Residue replacements in a minibinder against dephospho-CoA kinase

The surface covered by the binder was a broad, largely helical stretch of dephospho-CoA kinase from a Flavobacteriaceae bacterium, taking in neighbouring loops and strands and mixing hydrophobic with charged side chains. The binder was a 63-residue miniprotein with three helices. All structures and binding outcomes described here were predicted computationally, and none was measured.

Target sequence: MKIVALTGGIGSGKTSILNLFKKNKINCFNSDLIAKKLMNNDLKDKIKNLFGSNIYKKGKLNTKEISKIVFNDKEKLSLINSLVHPEVRSEFKDFIKKNKKDKFIVYETALLFETGFYEKCDFIILVIAPFQKRIHRIIKRDNLLKSDIIKRINNQWPDEKKVDLSDYILNNDNWKETLLEFDKLFNKLIKAY

Starting binder sequence: MSAARRLHLALLGRIPETEEQARLVKEYRLERAEEIRRELVAQGKFPEKRPSIVAYLNGVPAV

This is the structural model for those sequences.
């Protein structure tokens, strides 16, 4: 079984591409969503023990506050990583076992290269989009200041570096053109795998 | 320029047809990604240690 990675920077729209794979009956693993779910459910009590109960508001983890804490405390960063990473890996192992007859699966992550997970992948799809379109999407969705969005983009590797490492580049600017390009990519994957 | 780099460029937009091609592309990616990481760290643009999933959540688009 092959692992096809789907990555892209903040605001690129990689989840829209994942949904196209799902519509075509491909089993997909969204590592970012799984980590978020784990921290809000199975790992909630353990995280409260490390950071205090006030790190949660209305049953949801305050991601801004926990990010501040771990940027300034490397020991707490290490502790939260040691809780979350094994559980995400366990979820992925179960996903692989469940789908072991599949020719390939799609693994979606925003931090493919930054975390080193690309080493486990057989084919890498990078989703890119025009900078202004990325900013606009994030402002509308997350109600963030442009300066905060730029800071978050700068915490990821630049797209031009990721292009060097990727096997296929999908431009998510014009959705009709993106759909046509996806169809070409999907046909190549089905024929090869 | 290594043979692995030339193969990667030739295979852009295509899928490796042999196990040897696939292995060489992975070898190129590992070497090139480590070069990029070292460059970004040296420029002060990225920390020496790889990011955590938690630090990432603050900067990641909603799913």
């Amino acid at each position: 079984m092959k692992i096809v990675a789907l990555t892209g920077g903040i605001g690129s729209g990689k989840t829209s591409i994942l949904n196209l794979f799902k519509k075509n009956k491909i089993n997909c693993f969204n590592s970012d969503l799984i980590a978020k779910k784990l921290m809000n459910n199975d790992l909630k009590d353990k995280i409260k023990n490390l950071f205090g109960s006030n790190i949660y508001k209305k049953g949801k983890l305050n991601t801004k506050e926990i990010s501040k804490i771990v940027f300034n405390d490397k020991e707490k960063l290490s502790l939260i990583n040691s809780l979350v990473h094994p559980e995400v890996r366990s979820e992925f192992k179960d996903f692989i076992k469940k789908n072991k007859k599949d020719k390939f699966i799609v693994y979606e992550t925003a931090l493919l290269f930054e975390t080193g997970f690309y080493e486990k992948c057989d084919f890498i799809i990078l989703v890119i989009a025009p900078f202004q379109k990325r900013i606009h999407r994030i402002i509308k969705r997350d109600n963030l200041l442009k300066s905060d969005i730029i800071k978050r983009i700068n915490n990821q590797w630049p797209d031009e570096k990721k292009v060097d490492l990727s096997d296929y580049i999908l431009n998510n600017d014009n959705w009709k053109e993106t759909l046509l390009e996806f169809d070409k990519l999907f046909n190549k994957l089905i024929k090869a795998y | 320029m290594s043979a692995a780099r030339r193969l990667h460029l030739a295979l852009l937009g295509r899928i490796p047809e042999t196990e040897e091609q696939a292995r060489l592309v992975k070898e190129y990616r590992l070497e090139r990604a480590e070069e990029i990481r070292r460059e970004l760290v040296a420029q002060g643009k990225f920390p020496e240690k790889r990011p955590s999933i938690v630090a990432y959540l603050n900067g990641v688009p909603a799913v």

Each variant was made from, and compared with, the best design up to that point, termed the baseline. Replacements always refer to the binder.

(1) With the K45R replacement, the binder was predicted to bind about as strongly as before. K45, in a binder loop, had no consistent contact with the target, and arginine only grazed target N154 and P158. Backbone-mediated hydrogen bonds from binder R50 to target F113 and from binder N58 to target R152 were lost. Exchanging one long cation for another at this peripheral site apparently offered little, and the baseline was unchanged.

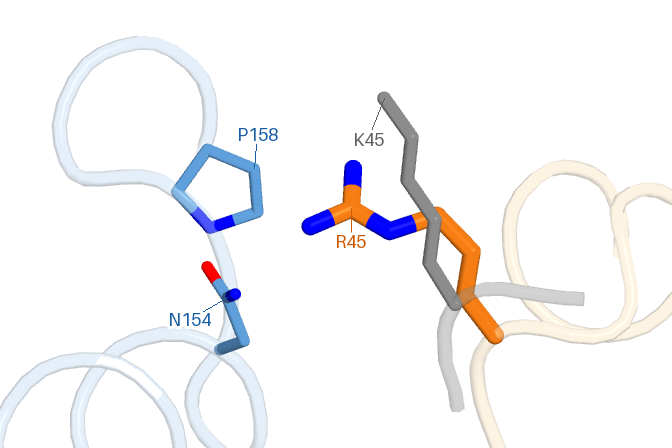
K45R near target N154 and P158, with the old side chain in gray, the new one in orange and target residues in blue. Only one of the repeated predictions is pictured each time, with dashes for its possible hydrogen bonds; the description keeps to bonds found in a majority of the models.

(2) The R32N variant was expected to bind far less strongly. In the binder's second helix, R32 had formed a salt bridge with target D164 and packed against target L165, despite lying near the like charge of target K161. Asparagine is shorter and neutral, so it presumably could not supply the same charge pairing or packing. The variant could not be placed reliably on the target, leaving its contacts unknown, and it was discarded.

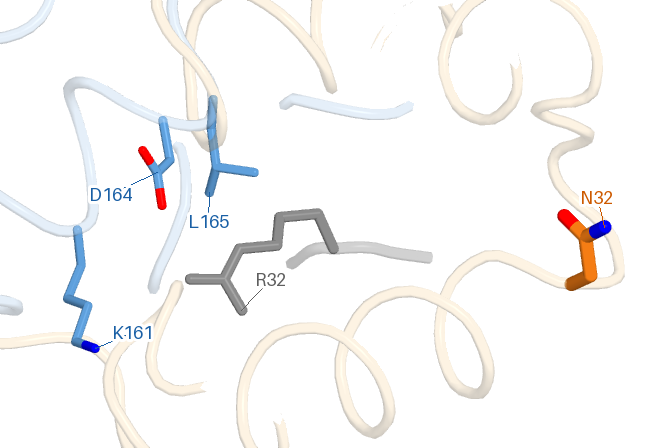
R32N laid onto the earlier design's pose, with target K161, D164 and L165.

(3) K49E was flagged as probably tighter than the baseline. Neither lysine nor glutamate at this loop position contacted the target consistently. In the third helix, however, binder I53, Y56 and L57 gained packing against target L111, Q156 and K36, respectively. Binder R50 lost its hydrogen bond to the target F113 backbone, and binder N58 lost its contacts with target S67 and R152. The charge reversal may have acted indirectly, by altering how this helix settled. K49E was carried forward.

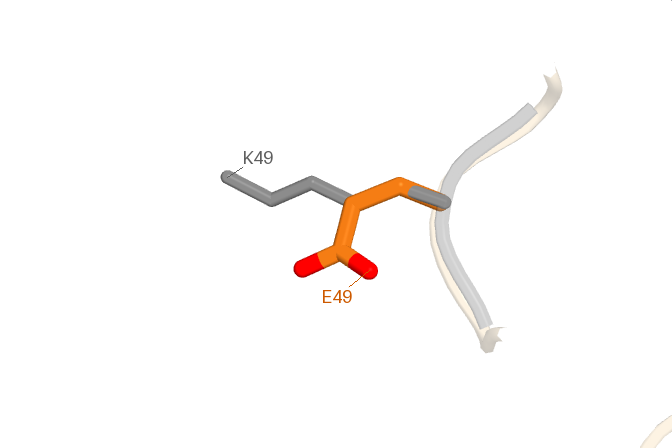
K49E, with no target residue close enough to be drawn.

(4) Introducing R5E left predicted binding about the same. This first-helix position had no stable target contact with either charge, which may explain its tolerance. Elsewhere, binder R32 was no longer close to the like-charged target K161, while binder L40 stopped packing on target P158. The replacement was not retained.

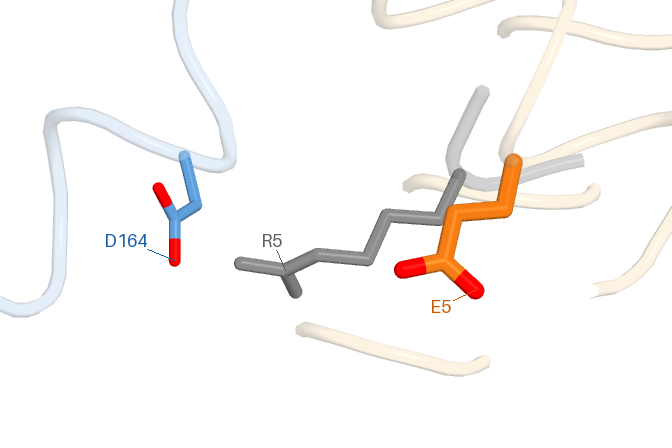
R5E, shown with target D164.

(5) The A4L variant probably bound more strongly, according to the prediction. Neither side chain at this first-helix position made a lasting contact with the target, and the only interface gain was a distant salt bridge between binder E49 and target K74. Leucine might have improved the binder's own packing, but the local contacts did not explain the result. The baseline became A4L/K49E.

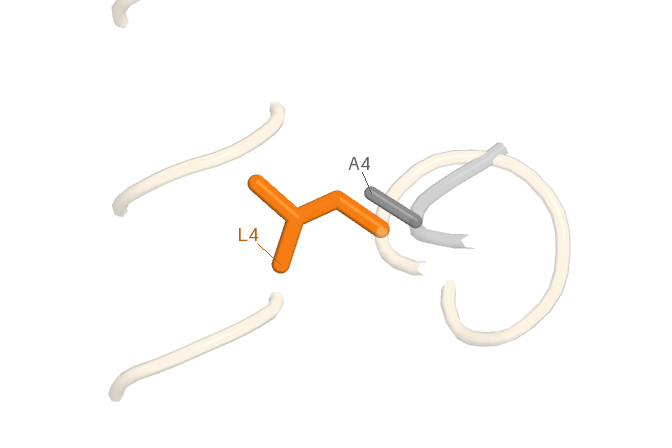
A4L, with no target residue near enough to be shown.

(6) F46W was computed to be looser than the baseline. F46, in the loop preceding the third helix, had packed on target N155, Q156 and W157. Tryptophan kept these partners and added target E114, but the binder shifted on the target. Binder I53 and V60 gained contacts with target N81 and K36, respectively, whereas binder R50 lost its hydrogen bond to the target E114 backbone and binder V54 left target M39 and I80. The larger ring appeared to be accommodated at the expense of neighbouring interactions, and phenylalanine was kept.

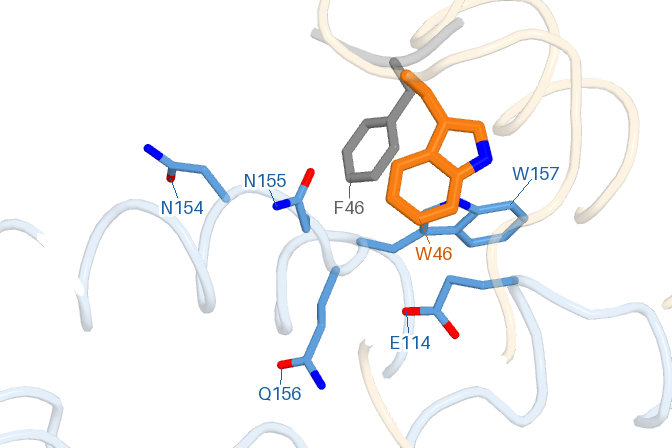
F46W with target E114, N154, N155, Q156 and W157.

(7) With N58L, the binder was predicted to bind more strongly. In the third helix, N58 had packed on target T63 and I66, while leucine packed on I66 alone. A nonpolar side chain plausibly suited that isoleucine better than an amide did. Binder R50 regained its hydrogen bond to the target F113 backbone, and binder A55 and Y56 gained packing on target L77 and N155, respectively. The salt bridge from binder E49 to target K74 disappeared, as did packing of binder V54 and L57 on target M39. The baseline became A4L/K49E/N58L.

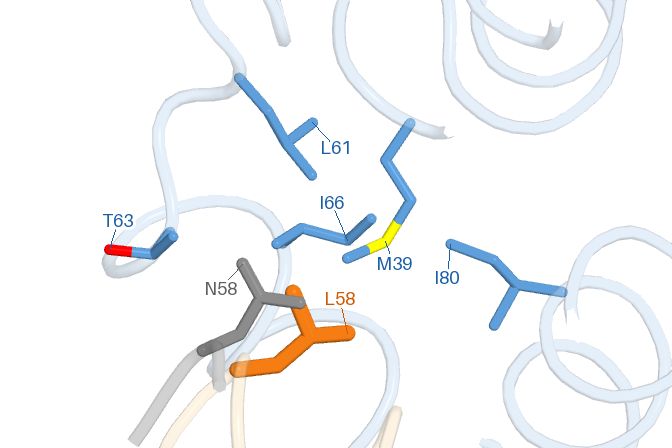
N58L with target M39, L61, T63, I66 and I80.

(8) The Y56S variant was expected to bind less strongly. From the third helix, the tyrosine had spanned target A110, L111, N155 and Q156, of which serine reached only L111. Binder I53 moved from target L111 to S31 and A35, and binder V54 gained target N81. Binder A55 lost its packing on target L77, and the backbone of binder A62 lost its hydrogen bond to target N155. The broad ring probably both filled this site and positioned the helix, so Y56 was retained.

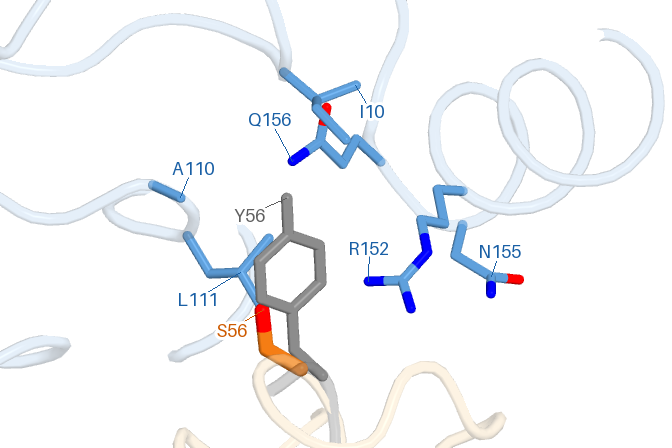
Y56S with target I10, A110, L111, R152, N155 and Q156.

(9) R14V was flagged as probably looser than the baseline. R14, in the loop after the first helix, had made only marginal contact with target F123 and D167, and valine merely brushed F123. Lost attraction to the aspartate, or a β-branched residue altering the loop, might have contributed, but such faint contacts did not establish a cause. The baseline stood.

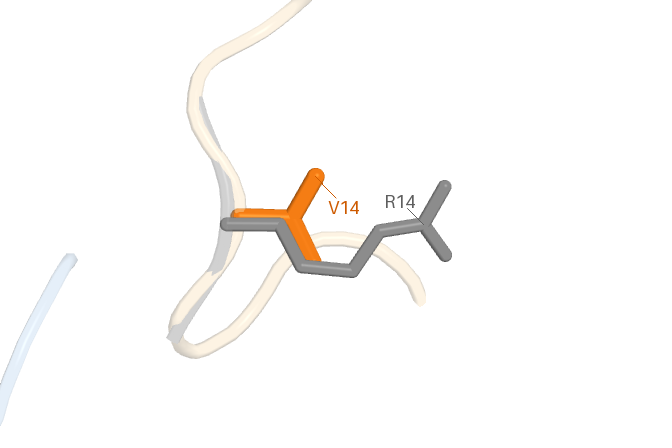
R14V, with no target residue within drawing range.

(10) Introducing H8N weakened predicted binding. In the first helix, H8 had hydrogen-bonded to the backbone of target D164 and S166, whereas asparagine made no persistent contact. Binder L12 moved from target D167 to L165, the backbone-to-backbone bond between binder G13 and target D167 gave way to a different hydrogen bond, and binder Y28 lost its bond to the target D164 backbone. Polarity alone seemed insufficient without the reach and geometry of histidine. The variant was set aside.

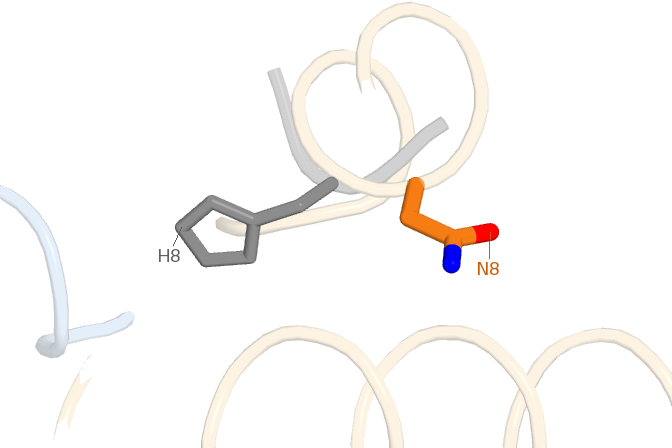
H8N, with the old binder laid onto the new pose and no target residue close enough to be drawn.

(11) The L58A variant was modelled as binding less strongly. Alanine gave up leucine's packing on target I66 and instead lay against target S67, with a hydrogen bond from its backbone. Binder V60 gained packing on target F71, but binder I53, Y56 and L57 lost target L111, N155 and D32, respectively. Together with N58L, this suggested that the position benefited from a side chain both nonpolar and large enough to reach I66. Leucine remained.

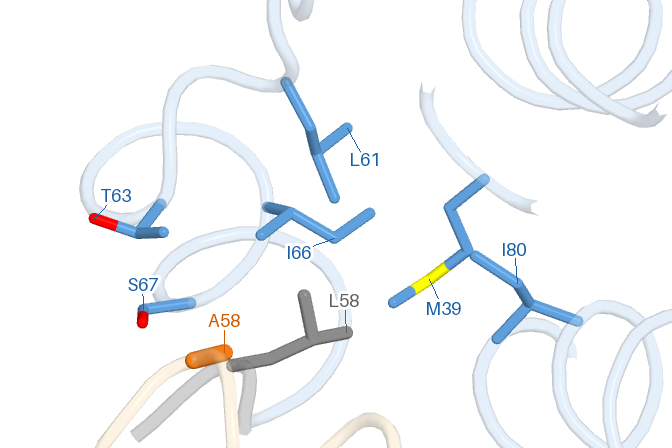
L58A with target M39, L61, T63, I66, S67 and I80.

(12) R32Y was computed to be looser than the baseline. Tyrosine packed on target D164 and L165 and removed the like-charge pairing with target K161, but it could not keep arginine's salt bridge to D164. Binder R29 also lost its packing on target L165. Since both neutral replacements fared worse, the salt bridge probably outweighed the nearby repulsion, and the packing preserved by tyrosine may explain why it suffered less than asparagine. R32 was kept.

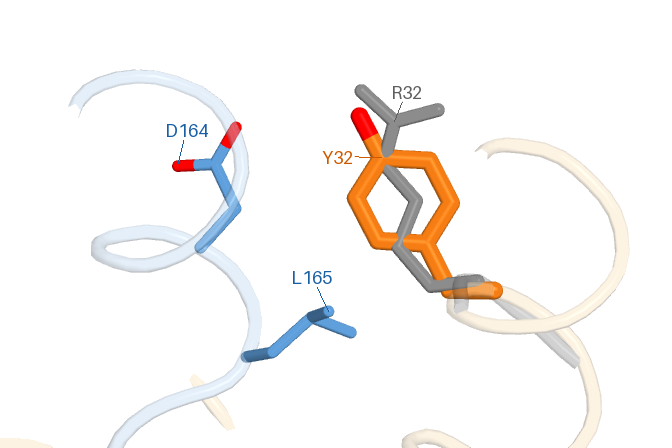
R32Y with target D164 and L165.

(13) With I15F, the binder was predicted to bind less strongly. Both side chains at this loop position packed on target F123, K188, L189, A192 and Y193, so the contacts did not account for the difference. This largely hydrophobic site may have fitted a compact aliphatic group better than a flat, bulkier ring. The replacement was not adopted.

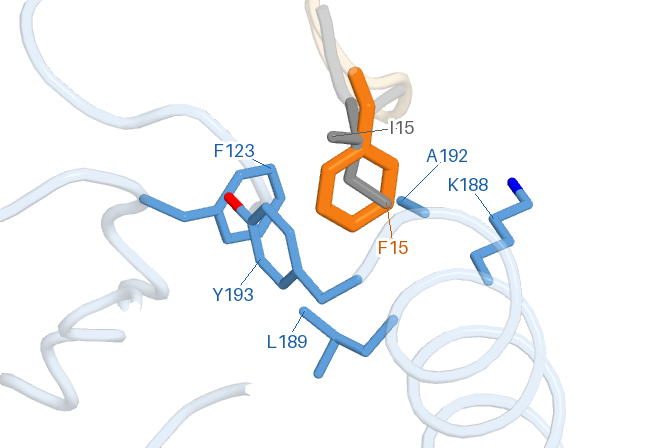
I15F with target F123, K188, L189, A192 and Y193.

(14) The G13W variant was expected to bind less strongly. In the same loop, G13 had formed a backbone-to-backbone hydrogen bond with target D167 and another from its backbone to target K188. Tryptophan kept the latter and packed on target Y168 and I169, but lost the D167 bond. Binder Y28 and R32 also lost their hydrogen bond and salt bridge, respectively, to target D164. Glycine probably permitted a close backbone approach that added bulk prevented, and it was retained.

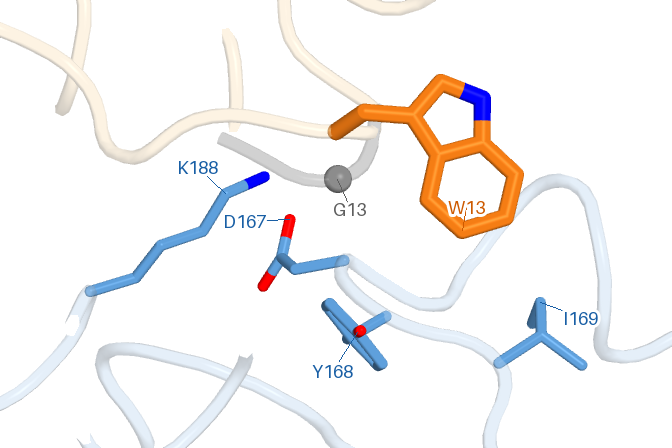
G13W with target D167, Y168, I169 and K188.

(15) H8F was flagged as probably looser than the baseline. Phenylalanine, whose ring lacks histidine's nitrogens, lost the hydrogen bonds to the backbone of target D164 and S166 and found no steady contact instead. Binder L12 gained packing on target D164, but binder R29 left target L165 and, as with H8N, binder Y28 lost its bond to the D164 backbone. Histidine thus appeared to supply a combination of shape and hydrogen bonding that neither replacement matched. The baseline was unchanged.

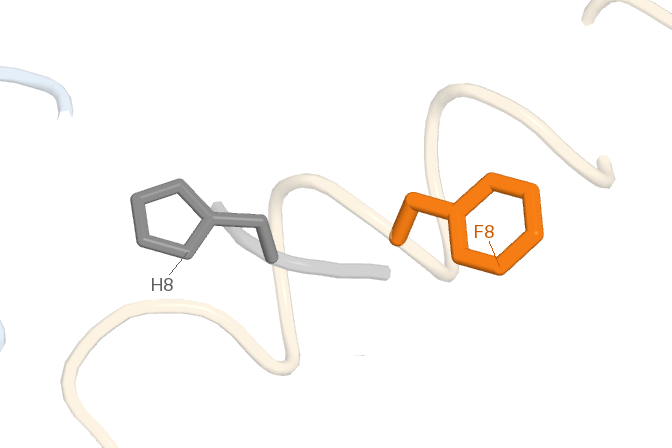
H8F, with the old binder laid onto the new pose and no target residue near enough to be shown.

The best design overall was A4L/K49E/N58L, which had a confidently modelled interface and was predicted to bind far more strongly than the starting binder.

Final binder sequence: MSALRRLHLALLGRIPETEEQARLVKEYRLERAEEIRRELVAQGKFPEERPSIVAYLLGVPAV

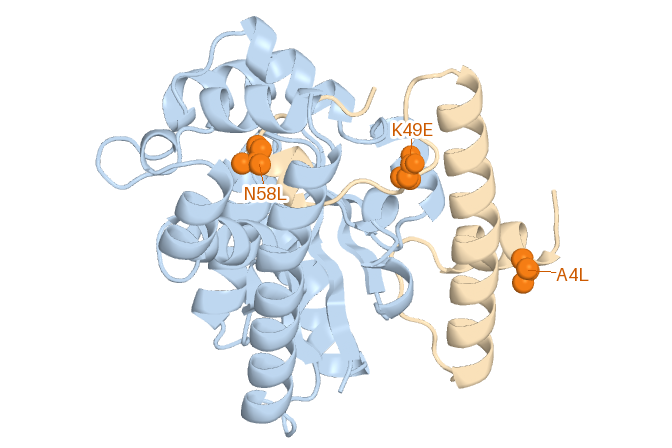
The whole final complex, with the target in pale blue, the binder in pale orange and side chains that differ from the start as orange spheres.

The predictions favored a binder that met target D164 to D167 with precise polar contacts: histidine at binder position 8, glycine at 13 for backbone pairing, and arginine at 32 for the salt bridge. Binder Y28 and R29 also engaged this segment but were not varied. Packing sites favored matched sizes, with isoleucine at 15 near target F123 and L189, phenylalanine at 46 against target W157, tyrosine at 56 across target L111 and N155, and leucine at 58 against target I66. L4, R14 and E49 were also preferred in the binder, for less evident reasons, while the replacements at 5 and 45 made little difference. The predictions argued against neutralizing position 32, replacing H8, adding bulk at 13, 15 or 46, and shrinking 56 or 58.